# Side-chain replacements in a minibinder against a YfiR family protein

Target, a YfiR family protein from Enterobacterales: MSAASLPLRSEVHPAAADPVLAAGVRQTVAGIISYTRWPHLKGVPRLCVFRSATYAAALDGIDAGPDLWQAIPVADVNQALAEQCDALYFGQESQRQQLEAIGAYLPRPLLTIAEQAADCSAGSAFCLKFTDDRVGFSVNLDSLSRSGVRVHPDVLMLASAGSNRHG

Starting minibinder: NDEDYDLDNADDIIKAIKKLMKKQKLSSKERKEMLKLIKQAKENGNLEFLKSLYKAMKKGKAHKILKAFFGID

Structure prediction before any mutation:
């Protein structure tokens, strides 16, 4: 009976993503998407989540009422290009990899969110910032203005100390 | 010098943005939209956003920014 071959060895879980920050990421991404309009989109946006992201699991489902996005896990830029994404959530992807994905999507409207706490100088339109127990973001205005999406200015309520805001 | 603003001070950045709005001859609608962005950023303590907005306006990008937040042409 090969079914009895379940591994007995202890699986070491990776250092878990902070549950408070995971909820903050989910709420912040939900807020950004809820304030975003895609010119020709019908239905919910396809949110492609890079598997490299620390908080990818937080985005696998939506807890804020009706589905705000369809989550699609992607391993790399090539897979993201195959998925017809409306939004990309980058994890450990470099600025070069982000620009490669964005450039290949043009002129298709694309919302981009980067999990890294970079200076937000190139790549994604929204770059998440993490503090002790809060999630905010910086906005790259040049990237946003080139993205083809529209974002309501009320999104700025989510950018700083109010990252744990409820929808 | 009429451009001696402290870019680490939100009120000074806002004054500088308002001067650019005049120099760049934004329409009445564009001025109202820009003031709404400034108000949101100020009320939420978003100094980083105000700095980014000022820099983008100096590069002549005000219309693209307003289009991204308010406008469909």
């Amino acid at each position: 009976m090969s079914a009895a071959s379940l591994p007995l060895r202890s699986e070491v879980h990776p250092a878990a993503a902070d549950p408070v920050l995971a909820a903050g990421v989910r709420q912040t991404v939900a807020g950004i998407i809820s304030y975003t309009r895609w010119p020709h989109l019908k239905g919910v946006p396809r949110l492609c989540v890079f598997r490299s992201a620390t908080y990818a699991a937080a985005l696998d489902g939506i807890d804020a009422g009706p589905d705000l996005w369809q989550a699609i896990p992607v391993a790399d830029v090539n897979q993201a290009l195959a998925e017809q994404c409306d939004a990309l959530y980058f994890g450990q992807e470099s600025q070069r990899q982000q620009l490669e994905a964005i450039g290949a999507y043009l002129p298709r409207p694309l919302l981009t969110i980067a999990e890294q706490a970079a200076d937000c100088s190139a790549g994604s339109a929204f770059c998440l910032k993490f503090t002790d127990d809060r999630v905010g973001f910086s906005v790259n205005l040049d990237s946003l203005s080139r993205s083809g999406v529209r974002v309501h200015p009320d999104v700025l309520m989510l950018a700083s100390a109010g990252s744990n805001r409820h929808g | 010098n009429d451009e001696d603003y402290d870019l680490d001070n939100a009120d000074d950045i806002i004054k500088a943005i308002k001067k650019l709005m005049k120099k760049q001859k934004l329409s009445s609608k564009e001025r109202k939209e820009m003031l709404k962005l400034i108000k949101q950023a100020k009320e939420n303590g978003n100094l980083e956003f105000l700095k980014s907005l000022y820099k983008a306006m100096k590069k002549g990008k005000a219309h693209k920014i307003l289009k991204a937040f308010f406008g469909i042409d």

The site comprises two helical stretches of the target, L141 to R146 and P153 to S160, the loop from V149 to H152 between them, and strand residues F137 and V139. The binder meets it with helices 2, 3 and 4. Residue numbers up to 73 refer to the binder, and all higher numbers to the target.

All structures and effects on binding are computed rather than measured, and may be mistaken. Each mutant is made from, and compared with, the best design so far, called the reference.

## The binding face of helices 2, 3 and 4

The first mutant, K67W+F69L, alters helix 4. K67 lies against the like-charged target R150 and hydrogen-bonds to it through the backbone, while F69 packs on L141, L144 and P153. The pair is predicted to destabilize the complex greatly. W67 spreads over G148, V149 and R150, but L69 keeps only P153. Contacts also shift elsewhere: S52 and A56 engage the target as L37 and Q40 let go. Leucine may be too small to span the surface that the ring covered.

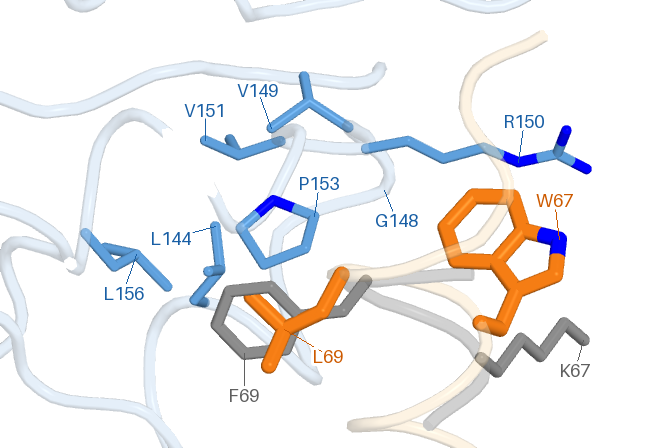
K67W+F69L near target L144, R150 and P153, with old side chains in gray, new ones in orange and target residues in blue. In every panel, a dashed line is a polar contact in that particular model; the text follows the consensus of the predictions, so the two can differ.

In N44K+E48Q, N44 of helix 2 starts against target M157, with a backbone hydrogen bond to S160. E48 of helix 3 forms a salt bridge with K129 and a hydrogen bond with S138. These replacements are expected to hurt badly, and the mutant cannot be placed reliably on the target. Crowding by lysine or loss of the salt bridge could be responsible.

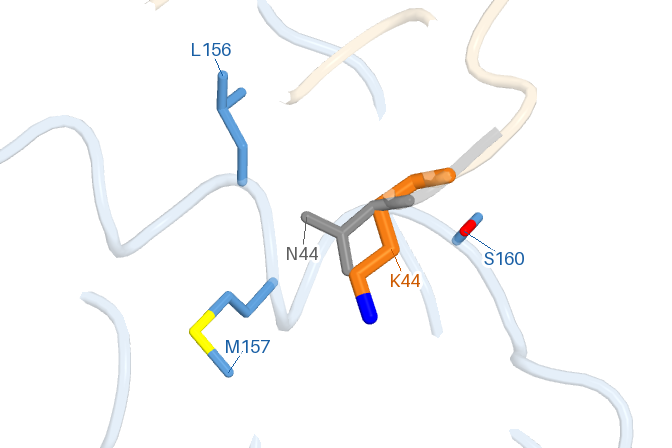
N44K beside target L156, M157 and S160.

A56M+K64R lengthens A56 in helix 3, which only grazes target L141, and replaces K64 in helix 4, which just reaches S145. This mutant is predicted to stabilize the complex and becomes the reference. M56 packs on L141 and D142, and R64 rests on S145 despite the nearby positive charge of R146. The backbone hydrogen bond of K67 disappears. Both longer side chains plausibly fill unused space, though their contributions cannot be separated.

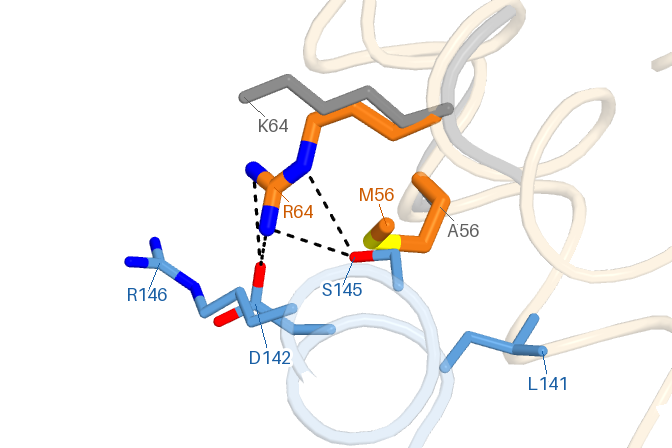
A56M+K64R with target L141, D142, S145 and R146.

L37M+F49Y changes L37, which contacts target P153 from helix 2, and F49, which covers V139, L141 and L156 from helix 3. A large destabilization is predicted. M37 still meets P153, but Y49 leaves V139 and L141 for a position against L156 and M157, and Q40 loses its target contacts. The added hydroxyl may be hard to accommodate on this nonpolar surface.

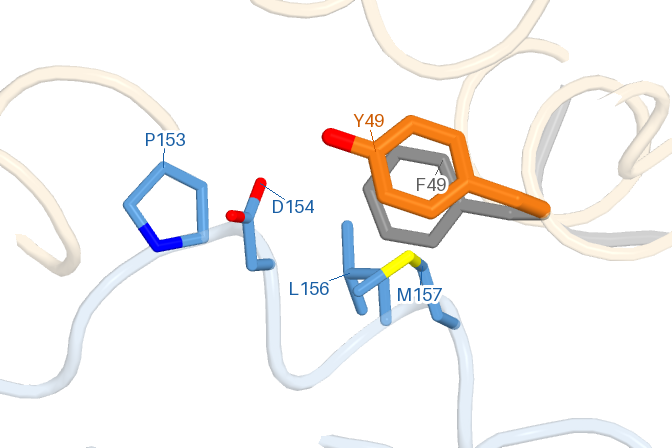
F49Y near target P153, L156 and M157, with the old binder superimposed on the new pose.

Q40 in helix 2 packs on target P153 and L156 and hydrogen-bonds to D154, whereas N46 in the following loop brushes L156 and A159. Replacing them in Q40V+N46Q is expected to help, and both changes are carried forward into the new reference. V40 retains only P153, and Q46 settles against A159. The D154 hydrogen bond is gone, as are the bonds from E48 to K129 and S138. Nonpolar packing may outweigh these polar interactions, which must compete with water.

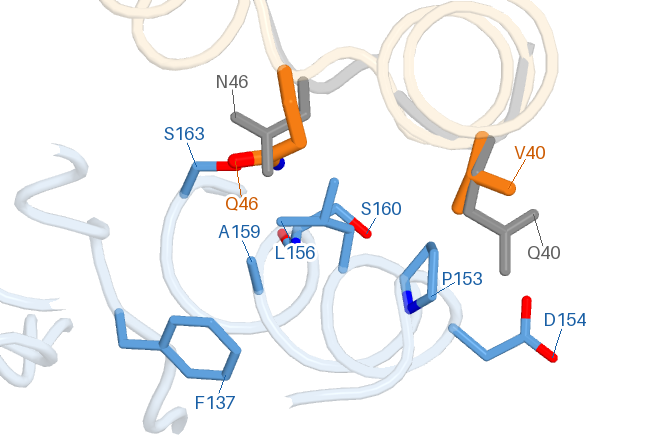
Q40V+N46Q with target P153, D154, L156 and A159.

## Around target M157, R150, L141 and P153

E43K+N44A reverses the charge of E43, a helix 2 residue with no lasting target contact, and shortens N44, which now lies on L156 and M157. Predicted stability is essentially unchanged, so the reference is kept. A44 preserves the packing of asparagine, and K43 and V40 both reach M157. The amide at position 44 appears dispensable.

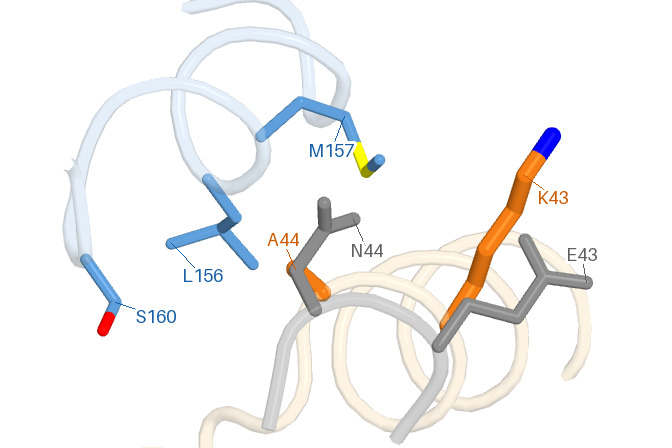
E43K+N44A beside target L156, M157 and S160.

The same charge reversal appears in E43K+K67R, paired with a replacement of K67, which by now has only a glancing contact with target R150. The mutant is expected neither to help nor to hurt. K43 makes no steady contact here and R67 stays as marginal as lysine, which probably explains the indifference. Neither is retained.

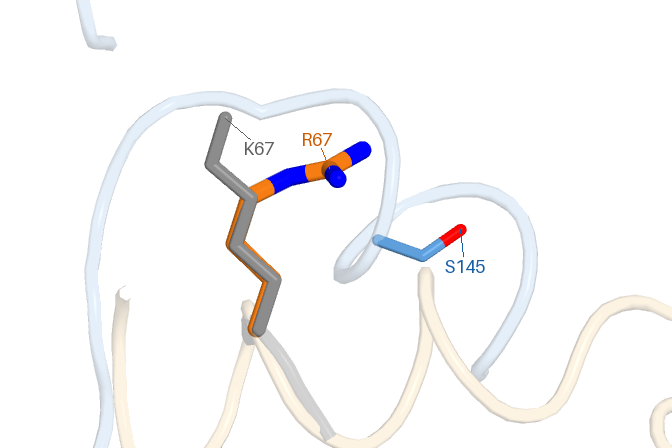
K67R with target S145.

E3D+L53I combines a loop position that has no steady target contact with L53 of helix 3, which packs on L141. Little change in stability is predicted, and the reference stays. I53 keeps the L141 contact and F69 adds V151, while K61 loses its salt bridge to D142. An aliphatic side chain of the same size seems to serve equally well at 53.

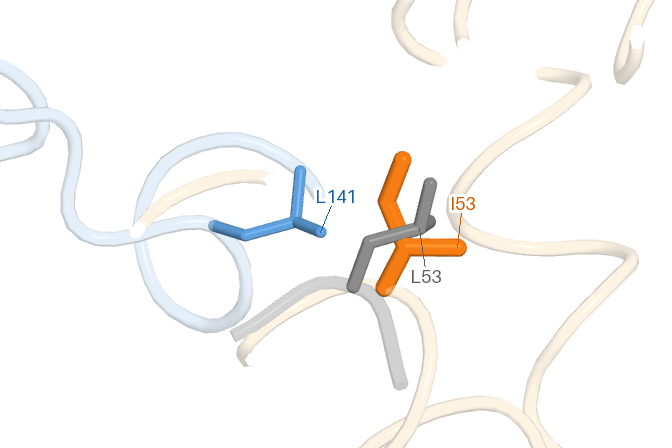
L53I against target L141.

N44H+L53F puts rings in place of N44, on target L156 and M157, and L53, on L141. Together they are predicted to destabilize the complex severely. F53 still contacts L141, but H44 keeps only M157 and V40 comes away from P153. Since alanine at 44 and isoleucine at 53 are tolerated, extra bulk at either position may be prying the surfaces apart.

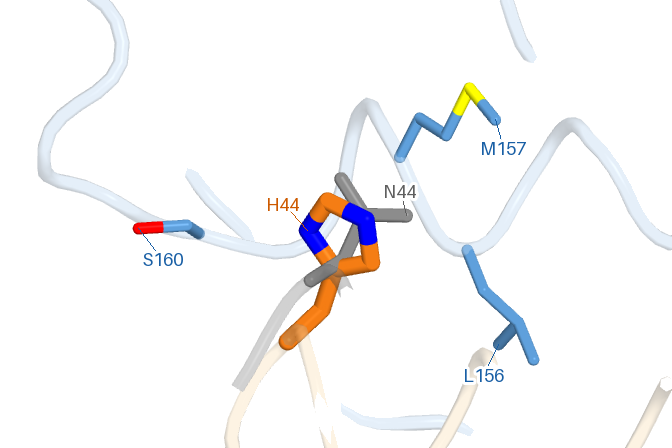
N44H near target L156, M157 and S160.

In V40F+L53N, the valine on target P153 becomes aromatic and the leucine on L141 becomes polar. The pair is expected to hurt greatly, and no dependable bound arrangement emerges. Phenylalanine could be too large for position 40, or asparagine could be poorly suited to burial against a leucine.

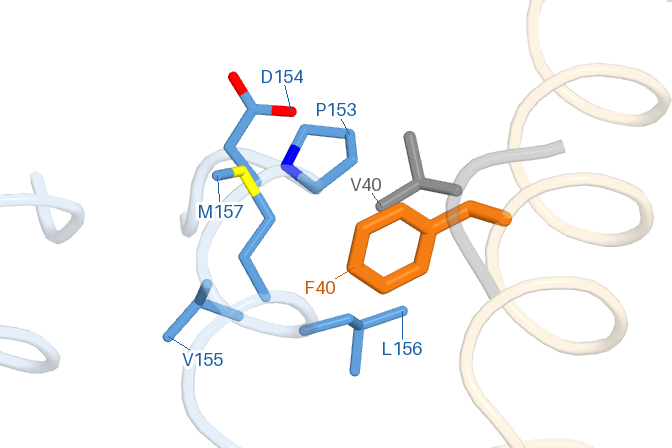
V40F near target P153, D154 and L156, with the mutant superimposed on the earlier design's pose.

## The nonpolar surface from V139 to L156 and its rim

K67R+F69I returns to helix 4, where K67 skims target R150 and F69 spans L141, L144 and P153. The complex is predicted to be much less stable. I69 contacts L141, L144 and S145 and forms a backbone hydrogen bond with V151, and N44 bonds to S160, but both I69 and V40 are off P153. Because K67R was part of a neutral mutant earlier, loss of the ring is the likelier cause.

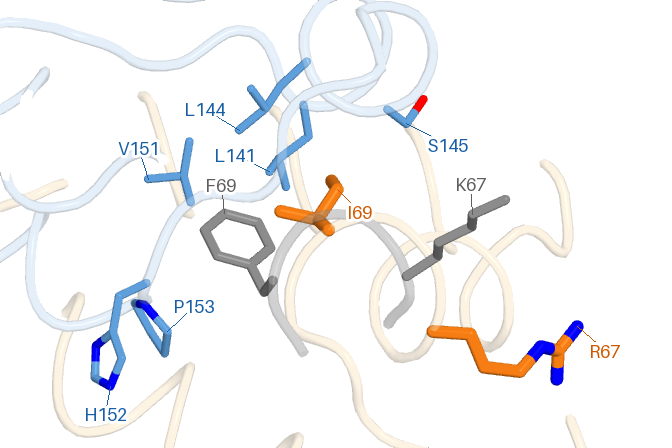
K67R+F69I with target L141, L144, V151 and P153.

F49 packs on target V139, L141 and L156, and I65 joins it on L141 from helix 4. F49Y+I65E is expected to hurt substantially, leaving the binder without a well-defined placement. Both replacements bring polar groups to a nonpolar patch, and a buried glutamate would be especially costly. F49Y has also appeared in another unfavorable pair, so the effect cannot be assigned to I65E alone.

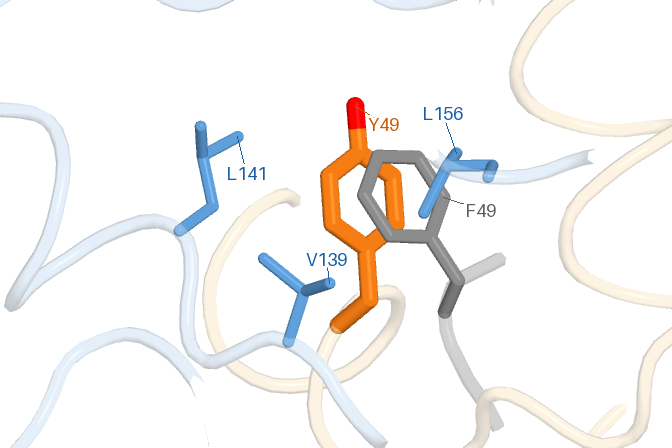
F49Y with target V139, L141 and L156.

L37V+F70V shrinks L37 of helix 2 and F70 of helix 4, both of which rest on target P153. This is predicted to destabilize the complex, though less than the preceding mutant does. V37 holds on to P153, V70 contacts R150 instead, and the K61 salt bridge is lost. The smaller side chains probably leave the proline less well covered.

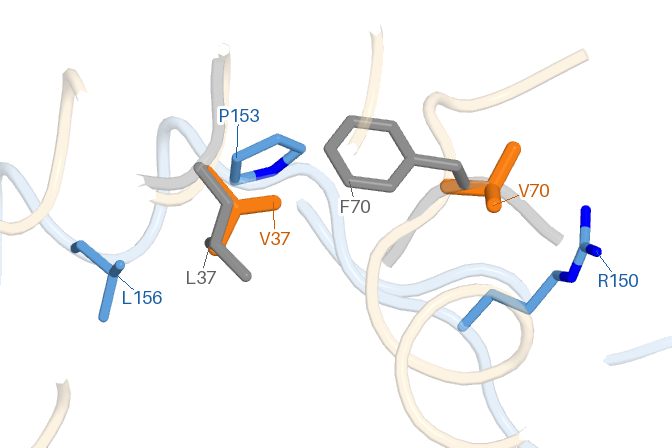
L37V+F70V near target R150, P153 and L156.

V40I+K61E slightly enlarges the valine on target P153 and reverses the charge of K61, which pairs with D142 from helix 4 while lying close to R146. No appreciable effect is expected, and the reference is unchanged. I40 reaches L156 as well as P153, and E61 has no persistent partner. The salt bridge may be worth little next to a repelling arginine, or the extra packing may offset its loss.

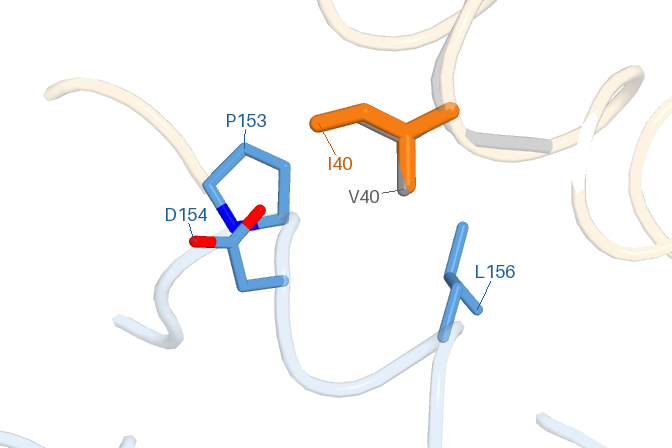
V40I with target P153, D154 and L156.

F49M+R64H replaces the ring that lies on target V139, L141 and L156, along with an arginine now merely close to R146. The prediction is a strongly destabilized complex. M49 touches the same residues as phenylalanine and H64 grazes S145, so the contacts do not explain the result. A flexible chain may fill the space less well than a flat ring, but R64H could also contribute.

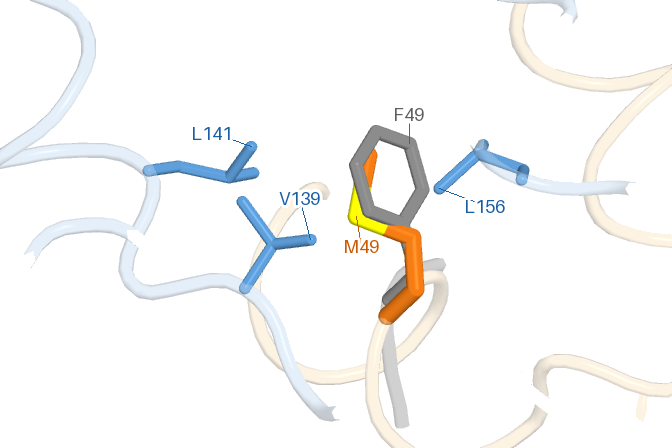
F49M against target V139, L141 and L156.

N44R+F69Y enlarges N44, on target L156 and M157, and adds a hydroxyl to F69, on L141, L144 and P153. It is expected to hurt considerably. Y69 keeps those contacts and adds V151, yet R44 retains only M157, and L37 and V40 both leave P153. As with N44H, a larger residue at 44 may displace helix 2, although burying the tyrosine hydroxyl could also be costly.

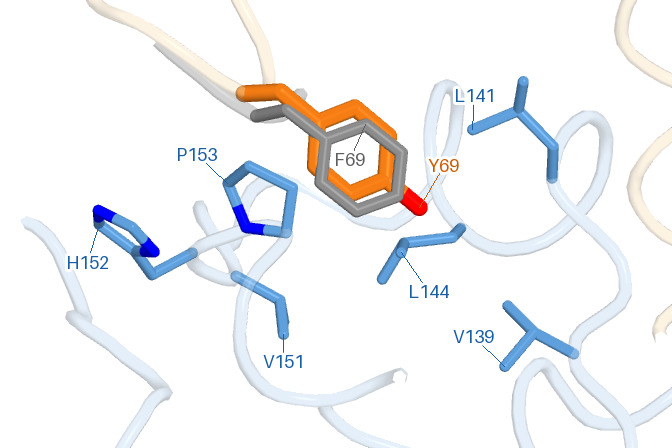
F69Y with target L141, L144, V151 and P153.

L37D+I72Y places a charge at L37, which packs on target P153, and a ring at I72, a loop residue without a stable target contact. The mutant is predicted to destabilize the complex markedly and has no trustworthy bound structure. Aspartate is the more likely cause, since it would replace nonpolar packing with a negative charge close to target D154.

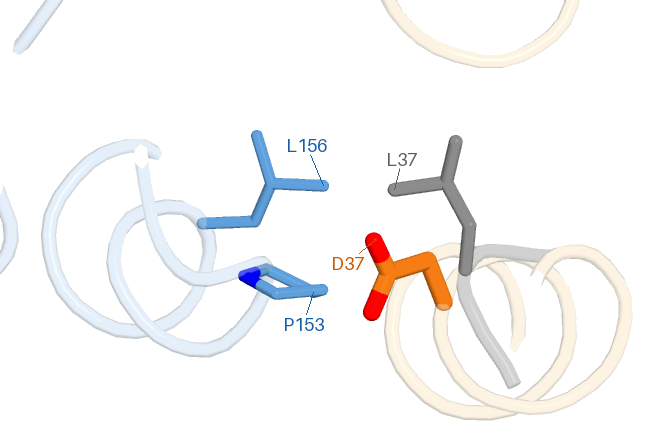
L37D near target P153 and L156, with the mutant superimposed on the earlier design's pose.

## What the target wants from a binder

The best design overall is Q40V+N46Q+A56M+K64R. It is predicted to form a far more stable complex than the starting binder, and its interface is modelled with confidence.

Its sequence: NDEDYDLDNADDIIKAIKKLMKKQKLSSKERKEMLKLIKVAKENGQLEFLKSLYKMMKKGKAHRILKAFFGID

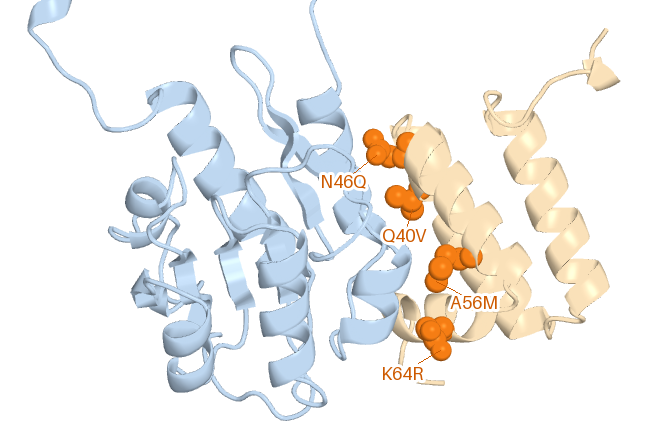
The whole final complex, with the target in pale blue, the binder in pale orange and side chains that differ from the start as orange spheres.

The predictions favor close nonpolar packing around target L141, P153 and L156. Binder F49 and F69 appear to carry the interface, as every mutant that replaces either is much less stable in the models. Target L141 is further covered by leucine or isoleucine at 53, methionine at 56 and isoleucine at 65. Around P153, the favored residues are leucine at 37, valine or isoleucine at 40 and phenylalanine at 70. Position 44 suits a small side chain, asparagine or alanine. Q46 and R64 arrive in favorable pairs and are worth keeping, whereas E43K, K61E and K67R seem to matter little.

The predictions argue against polar or charged groups at 37, 49, 53 and 65, rings at 40 and 53, bulk at 44, and shrinking the side chains at 69 and 70. Because replacements were made in pairs, these preferences for individual positions remain inferences.